# Editing an antibody against a Thermovirga acylphosphatase

An arginine sits just past a pair of prolines in a surface loop of the acylphosphatase from Thermovirga. That loop, a second loop and the neighboring helices form the site for our binder, an antibody Fv. All structures and binding outcomes here are computed, and none has been measured.

Target sequence: MSQKAAHVRIIGHVQGVGFRWQAMLLARSLNIDGWIRNCQDGTVEAFIQGEKDAVTQMLQWLKIGPPRAKVEALEVSWCETGHEIKGFNIIG

Starting design: VH: EVKLVESGPELKKPGETVKISCKASGFTFTDYDMNWVKQAPGKGLKWMGWIILDTGEPTYADDFKGRFAFSLETSASTAYLQINNLKNEDTATYFCARSNIYTGAFDYWGQGTTLTVSS VL: DIVMTQAPATLSVTPGDRVSLSCRASQSILRIVYWYQQKSHESPRLLLKYVNLLESGIPSRFSGSGSGSDFTLTINSVEPEDVGMYYCQNHLTKTFTFGGGTKLEIK

The two are predicted to dock like this:
């Protein structure tokens, strides 16, 4: 059982485009735990934790975003697994 | 309740122009887009493109660049599909379908407008 | 553009059967596939989002599976009202391509 966890910062035209909601739906279908929020600087920030292949798929989608989005950069910081977050929620 | 009501059936000749309407009610446009979908007789669904209901900015699928135009009359909550220089292969049912930015799914559909183009 | 290929073209079944409808994308679309049902003389309706997320009001006998380029819609116990066309749709790219459809009919 291979678990991965990452903090992600998503840069571009990424707010007001349904990013957090579509991310939540994908994360739930992949059984990813974590959270996602809008940041004051116009970026989106997320924490994702789950099975290795699921986290990889989630990161691949985060580079694209929903149809209205324009993702310019994705900053990934890998971290230790074992966080006690259950489910995936929009927190801000 | 959400409703999309399209204009009635059209019978046209090649070379003419048609304008199909899709009147929306039961929701505000801010977080929604309108898609147009073609279904030729006995065939499957073919996505034509979309128009952002908040801004009126259209996007066309490659096969529908040129003779096709999407437009919006916000005061009437109505989206339009115009087809210029009609051809026999334009014979089809045309659906409007709403998508919300939260799921991207086409969650409500109009009843379809049947267009027949014949000499 | 991504081509979505559905099989079989027609599926004839008996009420109560467990059936599976195949959808294949020409390249990986991760899990960004939606499923629609279109009954005769009706507009399509949404069944599933993101492979396996059931739309509100859709019976739990409908389920989805798959990842990458191969996806399946399963109806666990077919009801007579399930007769119609079923379409998969790519939503990964910004051209929302539909599959050719599978017709489900009752013997």
């Amino acid at each position: 059982m291979s678990q991965k966890a990452a903090h992600v910062r998503i840069i571009g035209h990424v707010q007001g485009v349904g990013f957090r909601w579509q991310a939540m739906l994908l994360a739930r279908s992949l059984n990813i735990d974590g959270w996602i929020r809008n940041c004051q600087d116009g970026t989106v920030e997320a924490f994702i934790q789950g099975e290795k292949d699921a986290v990889t798929q989630m990161l691949q989608w985060l580079k694209i975003g929903p149809p209205r989005a324009k993702v310019e950069a994705l900053e990934v910081s890998w971290c230790e697994t074992g966080h006690e977050i259950k489910g995936f929620n929009i927190i801000g | 309740e959400v409703k999309l009501v399209e204009s009635g059936p059209e019978l046209k000749k090649p070379g003419e122009t048609v304008k199909i309407s899709c009147k929306a009610s039961g929701f505000t446009f801010t977080d929604y887009d309108m898609n147009w979908v073609k279904q030729a007789p006995g065939k499957g669904l073919k996505w034509m493109g979309w128009i952002i209901l908040d801004t009126g900015e259209p996007t066309y699928a490659d096969d529908f660049k040129g003779r096709f135009a999407f437009s919006l009359e916000t005061s009437a909550s109505t989206a339009y599909l115009q087809i210029n220089n009609l051809k026999n292969e334009d014979t089809a049912t045309y659906f409007c379908a709403r998508s919300n930015i939260y799921t991207g799914a086409f969650d409500y559909w109009g009843q379809g407008t049947t267009l027949t183009v014949s000499s | 553009d991504i081509v979505m290929t559905q099989a079989p073209a027609t599926l004839s079944v008996t009420p109560g059967d467990r059936v599976s409808l195949s959808c294949r994308a020409s390249q990986s679309i991760l899990r960004i596939v939606y499923w629609y049902q279109q009954k005769s003389h009706e507009s399509p309706r949404l069944l599933l989002k993101y492979v396996n997320l059931l739309e509100s009001g859709i019976p739990s006998r409908f389920s989805g599976s798959g990842s990458g380029s191969d996806f399946t819609l399963t109806i666990n116990s077919v009801e007579p009202e399930d007769v119609g066309m079923y379409y998969c749709q790519n939503h990964l790219t910004k051209t929302f391509t539909f599959g050719g459809g599978t017709k489900l009919e009752i013997k």

Numbering runs sequentially along each chain. Binder residues are labeled heavy or light, and the arginine is target R68. Each trial changes the template, meaning the best design so far, and is compared with it.

## Trial 1: light F96M

Light F96, in CDR-L3, rests against target P67. What F96M produces is weaker predicted binding.

Methionine still reaches P67, but heavy Y32 loses its backbone hydrogen bond to target R68, and heavy I101 leaves target V17 and G18. A flexible chain may support the surrounding loops less well than a flat ring.

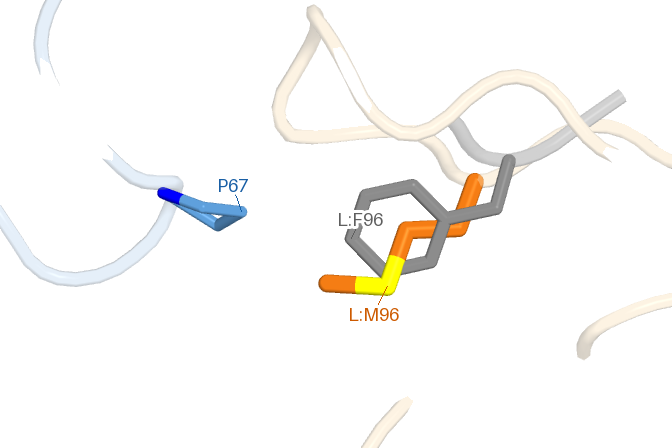
Light F96M beside target P67, with the old side chain in gray, the new one in orange and target residues in blue. Here and below, any dashes link polar atoms that lie close in one sampled model; some don't hold up in repeat predictions, and the text doesn't count them.

## Trial 2: light F96R

The same ring on target P67 now becomes an arginine. Our model estimates that F96R diminishes binding.

The P67 contact survives, but heavy I101 loses target V17, and light K94 loses its hydrogen bond to the backbone of target A69. Again the ring may be missed, and proline offers a charge no partner.

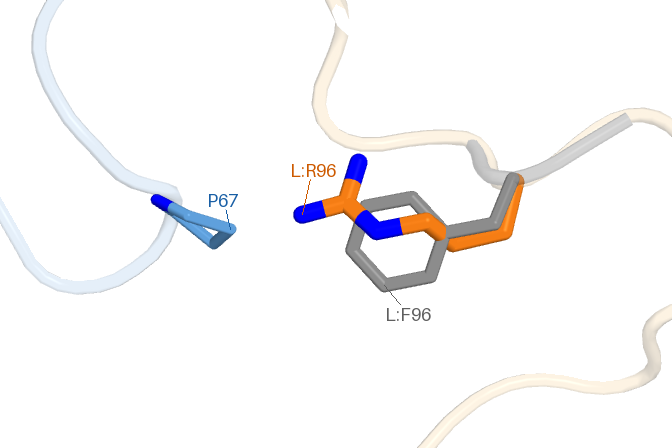
Light F96R beside target P67.

## Trial 3: heavy T103Q

Heavy T103, in CDR-H3, lies against target L25 on a helix. Once T103Q is made, the modelled interaction is undermined.

Glutamine keeps that contact, while light H91 gains target P67 and light K94 gains target I64. The contacts do not explain the decline.

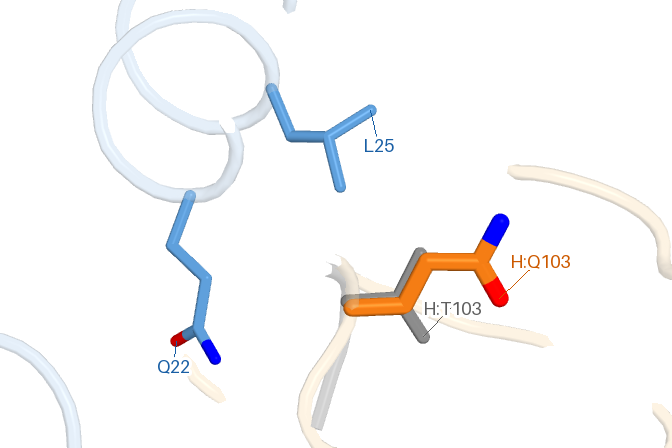
Heavy T103Q near target Q22 and L25.

## Trial 4: heavy I101P + G104L

Heavy I101 touches target V17, G18 and R68 and makes a backbone hydrogen bond to target Q22, which heavy G104 only grazes. Predicted engagement by the I101P + G104L variant wanes.

Leucine settles against target Q22 and P67, but proline merely brushes G18 and Q22, and the hydrogen bond is gone. Proline's short ring and missing backbone NH could be responsible, though the two changes cannot be judged separately.

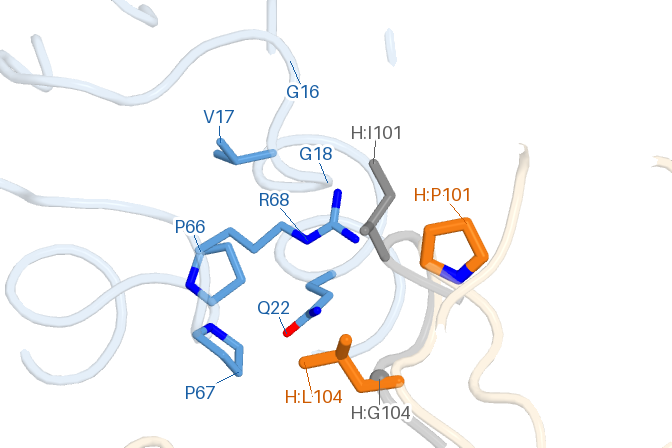
Heavy I101P + G104L with target G16, V17, G18, Q22, P66, P67 and R68.

## Trial 5: heavy Y102D

Heavy Y102 leans on target W21, and its backbone hydrogen-bonds to that of target Q22. The Y102D variant probably binds less strongly, according to the model.

Aspartate still meets W21, but the backbone bond disappears, as does the bond from light Y50 to Q22. A small, charged group is likely a poor substitute for an aromatic ring beside tryptophan.

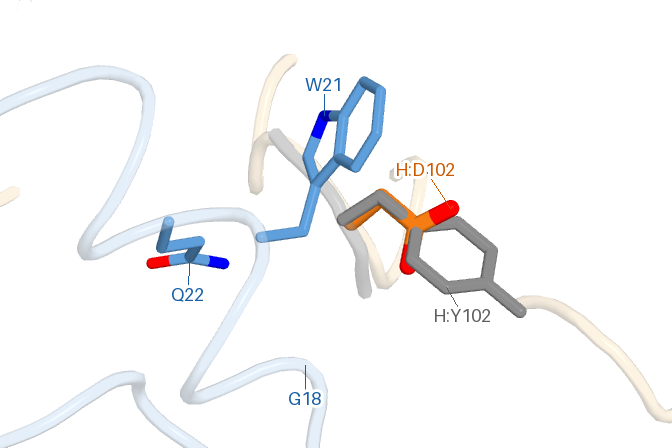
Heavy Y102D near target G18, W21 and Q22.

## Trial 6: light I32R

Light I32, in CDR-L1, contacts target L26 and W61. If I32R is made, the antibody is expected to bind worse.

Arginine trades both contacts for a hydrogen bond to the backbone of target Q22. Light R31 also loses a bond to target S29, and light Y50 its bond to Q22. A long, charged side chain seems ill suited to this greasy patch.

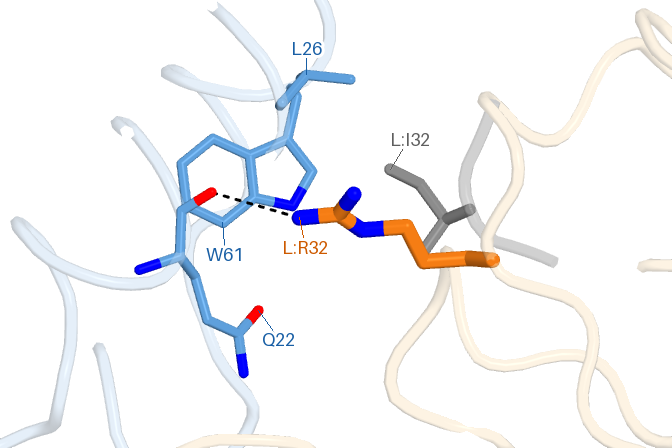
Light I32R among target Q22, L26 and W61.

## Trial 7: light L30I + L92M

Light L30 sits against target Q60 and W61, and light L92 against target I64. What L30I + L92M produces is essentially unaltered predicted binding.

Isoleucine keeps both partners and adds target L26, while methionine only skims I64. A gain and a loss may cancel, or both may be minor. The starting design remains the template.

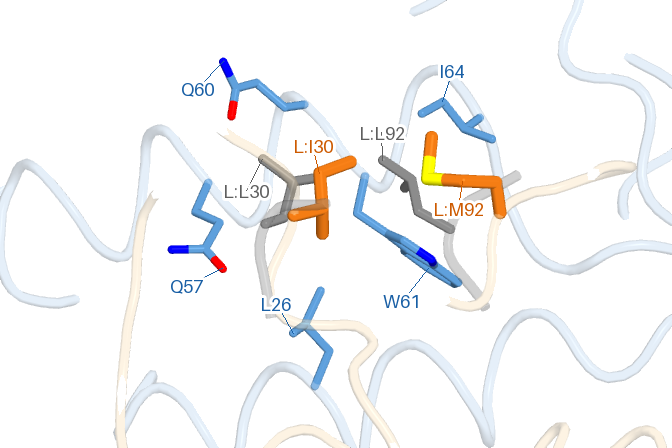
Light L30I + L92M with target L26, Q57, Q60, W61 and I64.

## Trial 8: heavy Y102G

This change removes the side chain of heavy Y102, the residue that contacts target W21 and Q22. Our model estimates that Y102G sharply diminishes binding.

The variant cannot be placed reliably on the target, so there are no contacts to interpret. Glycine offers W21 no side chain and may loosen CDR-H3, which would explain why it fares even worse than aspartate.

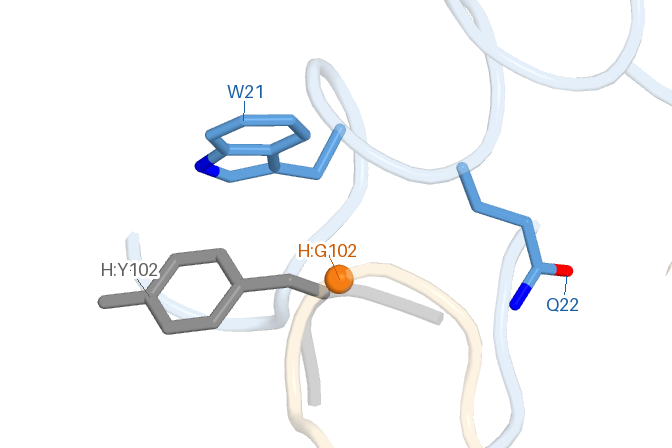
Heavy Y102G with target W21 and Q22.

## Trial 9: heavy G104S

Heavy G104 has no side chain and makes only glancing contact with target Q22. Once G104S is made, the predicted interaction is strengthened.

Serine hydrogen-bonds to Q22 and touches target P67, suggesting that a small hydroxyl-bearing side chain suits this gap. Light H91 also gains P67 and light K94 gains target I64, although both did so with T103Q without an overall benefit. This variant becomes the template.

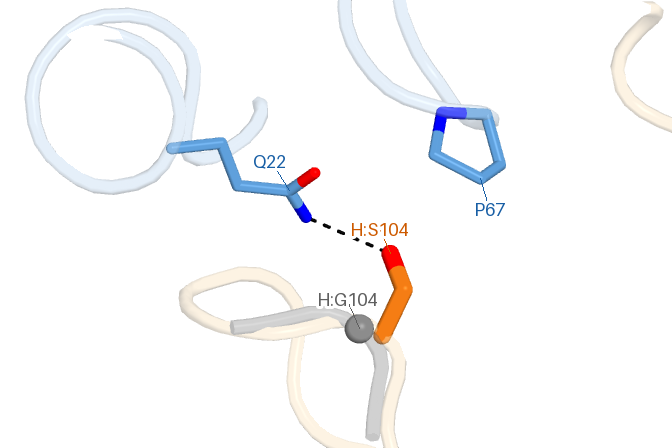
Heavy G104S with target Q22 and P67.

## Trial 10: heavy W50H + light F96I

Heavy W50, in CDR-H2, covers target P67 and R68, and light F96 also meets P67. Modelled engagement by the W50H + F96I variant wanes drastically.

Neither new residue holds a consistent contact with the target. Heavy S104 also loses P67, and heavy I52 loses R68. Shrinking both aromatic residues probably dismantles the cradle around this loop, but we cannot divide the blame.

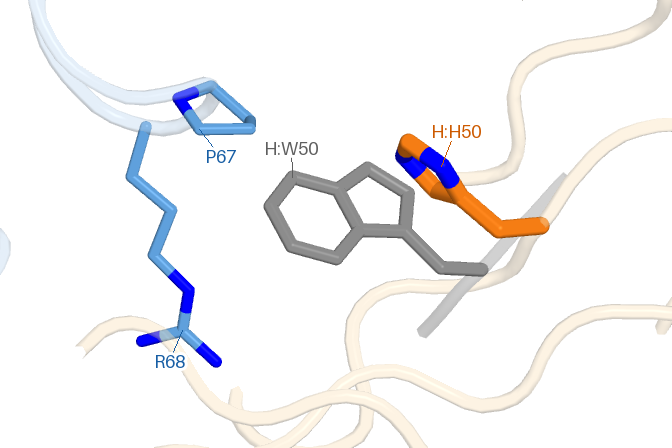
Heavy W50H near target P67 and R68.

## Trial 11: heavy T103S + S104T

In the template, heavy T103 just brushes target Q22 and L25, while heavy S104 bonds to Q22 and touches target P67. The model suggests that the T103S + S104T variant probably binds less strongly.

S103 stays marginal, and T104 keeps P67 but lacks the Q22 bond. Heavy Y32 and W50 also lose their contacts with target R68. These losses may outweigh the contacts that light R31 and Y50 gain with target S29.

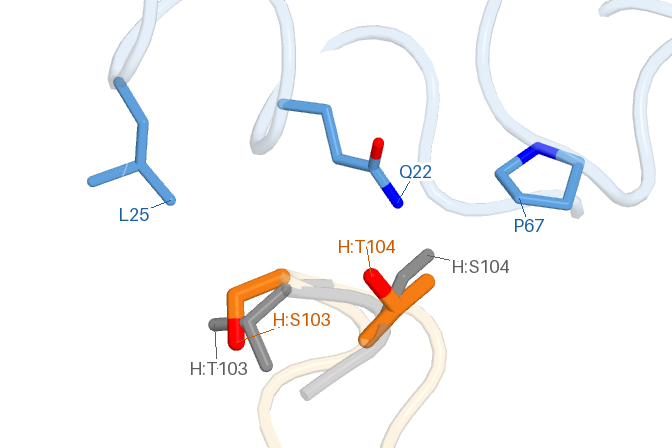
Heavy T103S + S104T with target Q22, L25 and P67.

## Trial 12: heavy S104T + light H91F

Heavy S104 bonds to target Q22, and both it and light H91, in CDR-L3, touch target P67. If S104T + H91F is made, the antibody is predicted to bind better.

This time T104 keeps both the Q22 bond and P67, and F91 lies against that proline too. Heavy T103 regains target L25 and light R31 and Y50 add bonds to target S29, while heavy W50 loses target R68 and light F96 loses P67.

Phenylalanine may offer proline a better nonpolar face than histidine does, but neither change is tested alone. Both enter the template.

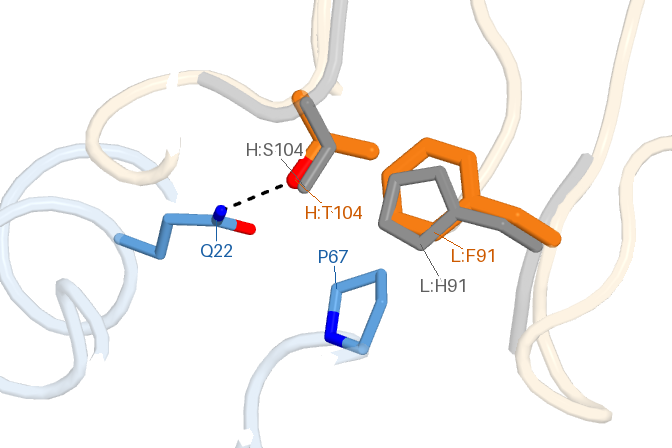
Heavy S104T + light H91F with target Q22 and P67.

## Trial 13: light I32V

By now, light I32 rests only on target W61. What I32V produces is tighter predicted binding.

Valine hardly reaches W61 and no new contact appears, so the contacts do not explain the gain. Given the arginine result, this position may prefer something compact and nonpolar. I32V joins the template.

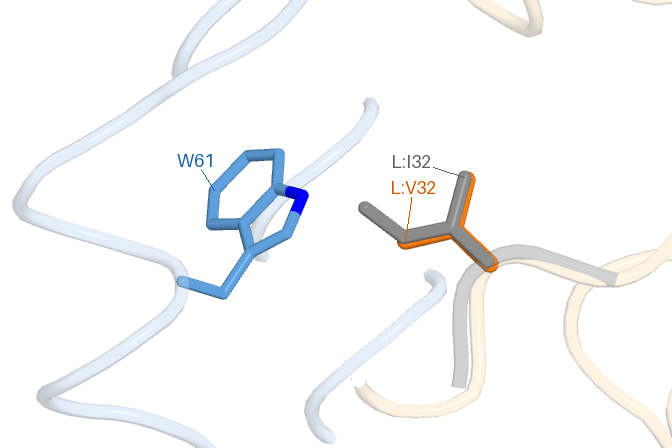
Light I32V beside target W61.

## Trial 14: light R31K

Light R31 lies along target L26 and L30 and hydrogen-bonds to both the side chain and backbone of target S29. Our model estimates that R31K diminishes binding.

Lysine touches target S29 and L30 without those bonds, and light N52 loses its bond to the S29 backbone. Since the charge is unchanged, the likely loss is arginine's broad, hydrogen-bonding guanidinium group.

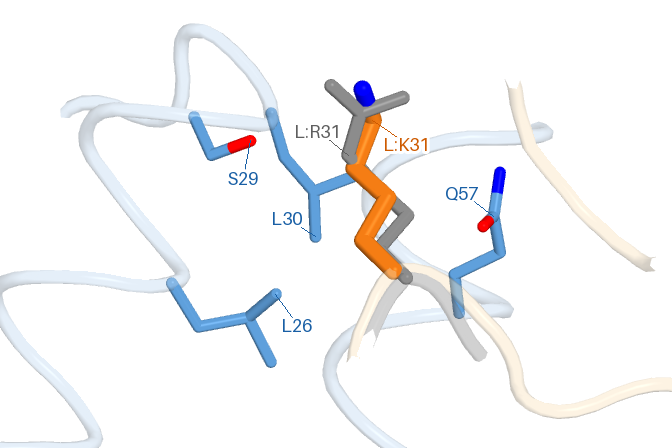
Light R31K with target L26, S29, L30 and Q57.

## Trial 15: light L30W

Light L30 still nestles against target Q60 and W61. Once L30W is made, the predicted interaction is severely undermined.

Tryptophan keeps both partners, adds target Q57 and I64, and hydrogen-bonds to Q60. However, heavy Y32 loses its bond to target R68, heavy T104 its bond to target Q22, and heavy I101 its contact with target V17. The bulky ring may shift the whole antibody, buying local contacts at the heavy chain's expense.

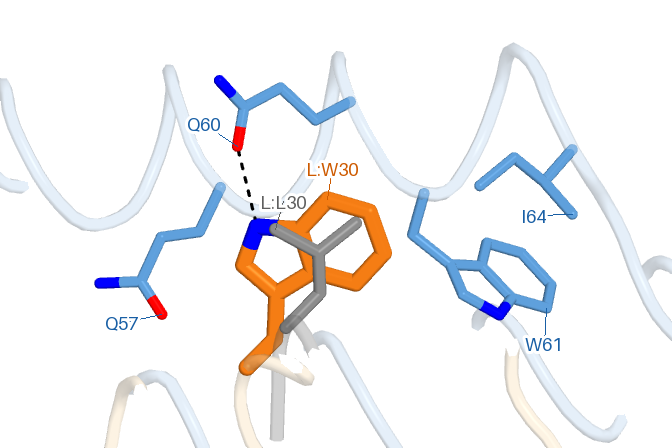
Light L30W among target Q57, Q60, W61 and I64.

## Trial 16: heavy T104I

Heavy T104 hydrogen-bonds to target Q22 and touches target P67. Computed engagement by the T104I variant wanes.

Isoleucine contacts both but has no hydroxyl for the bond. Heavy Y32 also loses its bond to target R68, and heavy T103 leaves target L25. Backbone bonds gained by heavy Y102 and light K94 apparently do not compensate.

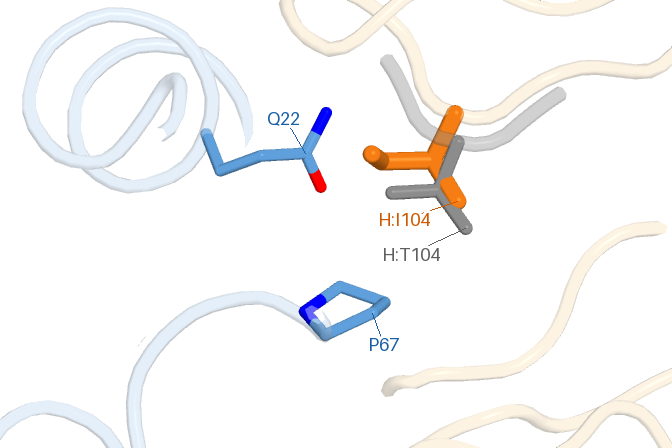
Heavy T104I with target Q22 and P67.

## The final design

The best design is the template from trial 13, carrying heavy G104T (by way of serine) and light I32V + H91F. Its modelled interface is confident, and it is predicted to bind far better than the starting design.

Final design: VH: EVKLVESGPELKKPGETVKISCKASGFTFTDYDMNWVKQAPGKGLKWMGWIILDTGEPTYADDFKGRFAFSLETSASTAYLQINNLKNEDTATYFCARSNIYTTAFDYWGQGTTLTVSS VL: DIVMTQAPATLSVTPGDRVSLSCRASQSILRVVYWYQQKSHESPRLLLKYVNLLESGIPSRFSGSGSGSDFTLTINSVEPEDVGMYYCQNFLTKTFTFGGGTKLEIK

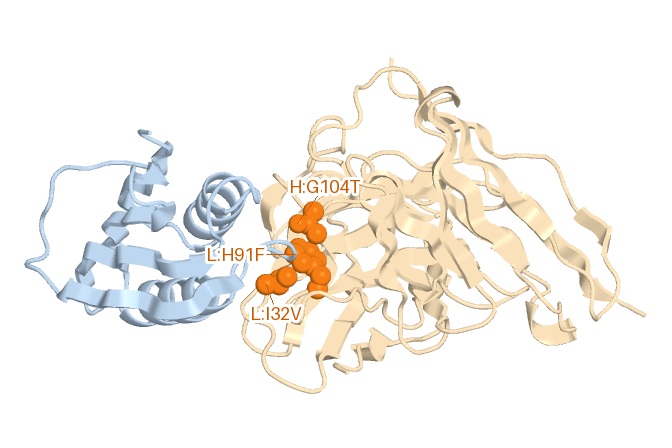
The final complex, with the target in pale blue, the binder in pale orange and side chains that differ from the start as orange spheres.

## What this target wants

Around target P67, the predictions favor aromatic residues: heavy W50 and light F91 touch it, and light F96 is worth keeping even though its direct contact fades. Target R68 is held by a salt bridge from heavy D33, a backbone bond from heavy Y32, and nonpolar contacts from heavy I52 and I101. Light K94 bonds to the target backbone at I64 and A69.

Along the helices, the predictions favor an aromatic heavy Y102 against target W21, threonine at heavy 103 by target L25, and serine or threonine at heavy 104, placed to hydrogen-bond with target Q22. Light Y50 also bonds to Q22. The light chain does best with arginine at 31 for target S29, and with modest aliphatic side chains at 30 and 32 near target W61.

The predictions argue against charge at light 32, light 96 or heavy 102, glycine at heavy 102, tryptophan at light 30 and a purely nonpolar side chain at heavy 104. They also caution against extra local contacts that cost the hydrogen bonds to target Q22 and R68.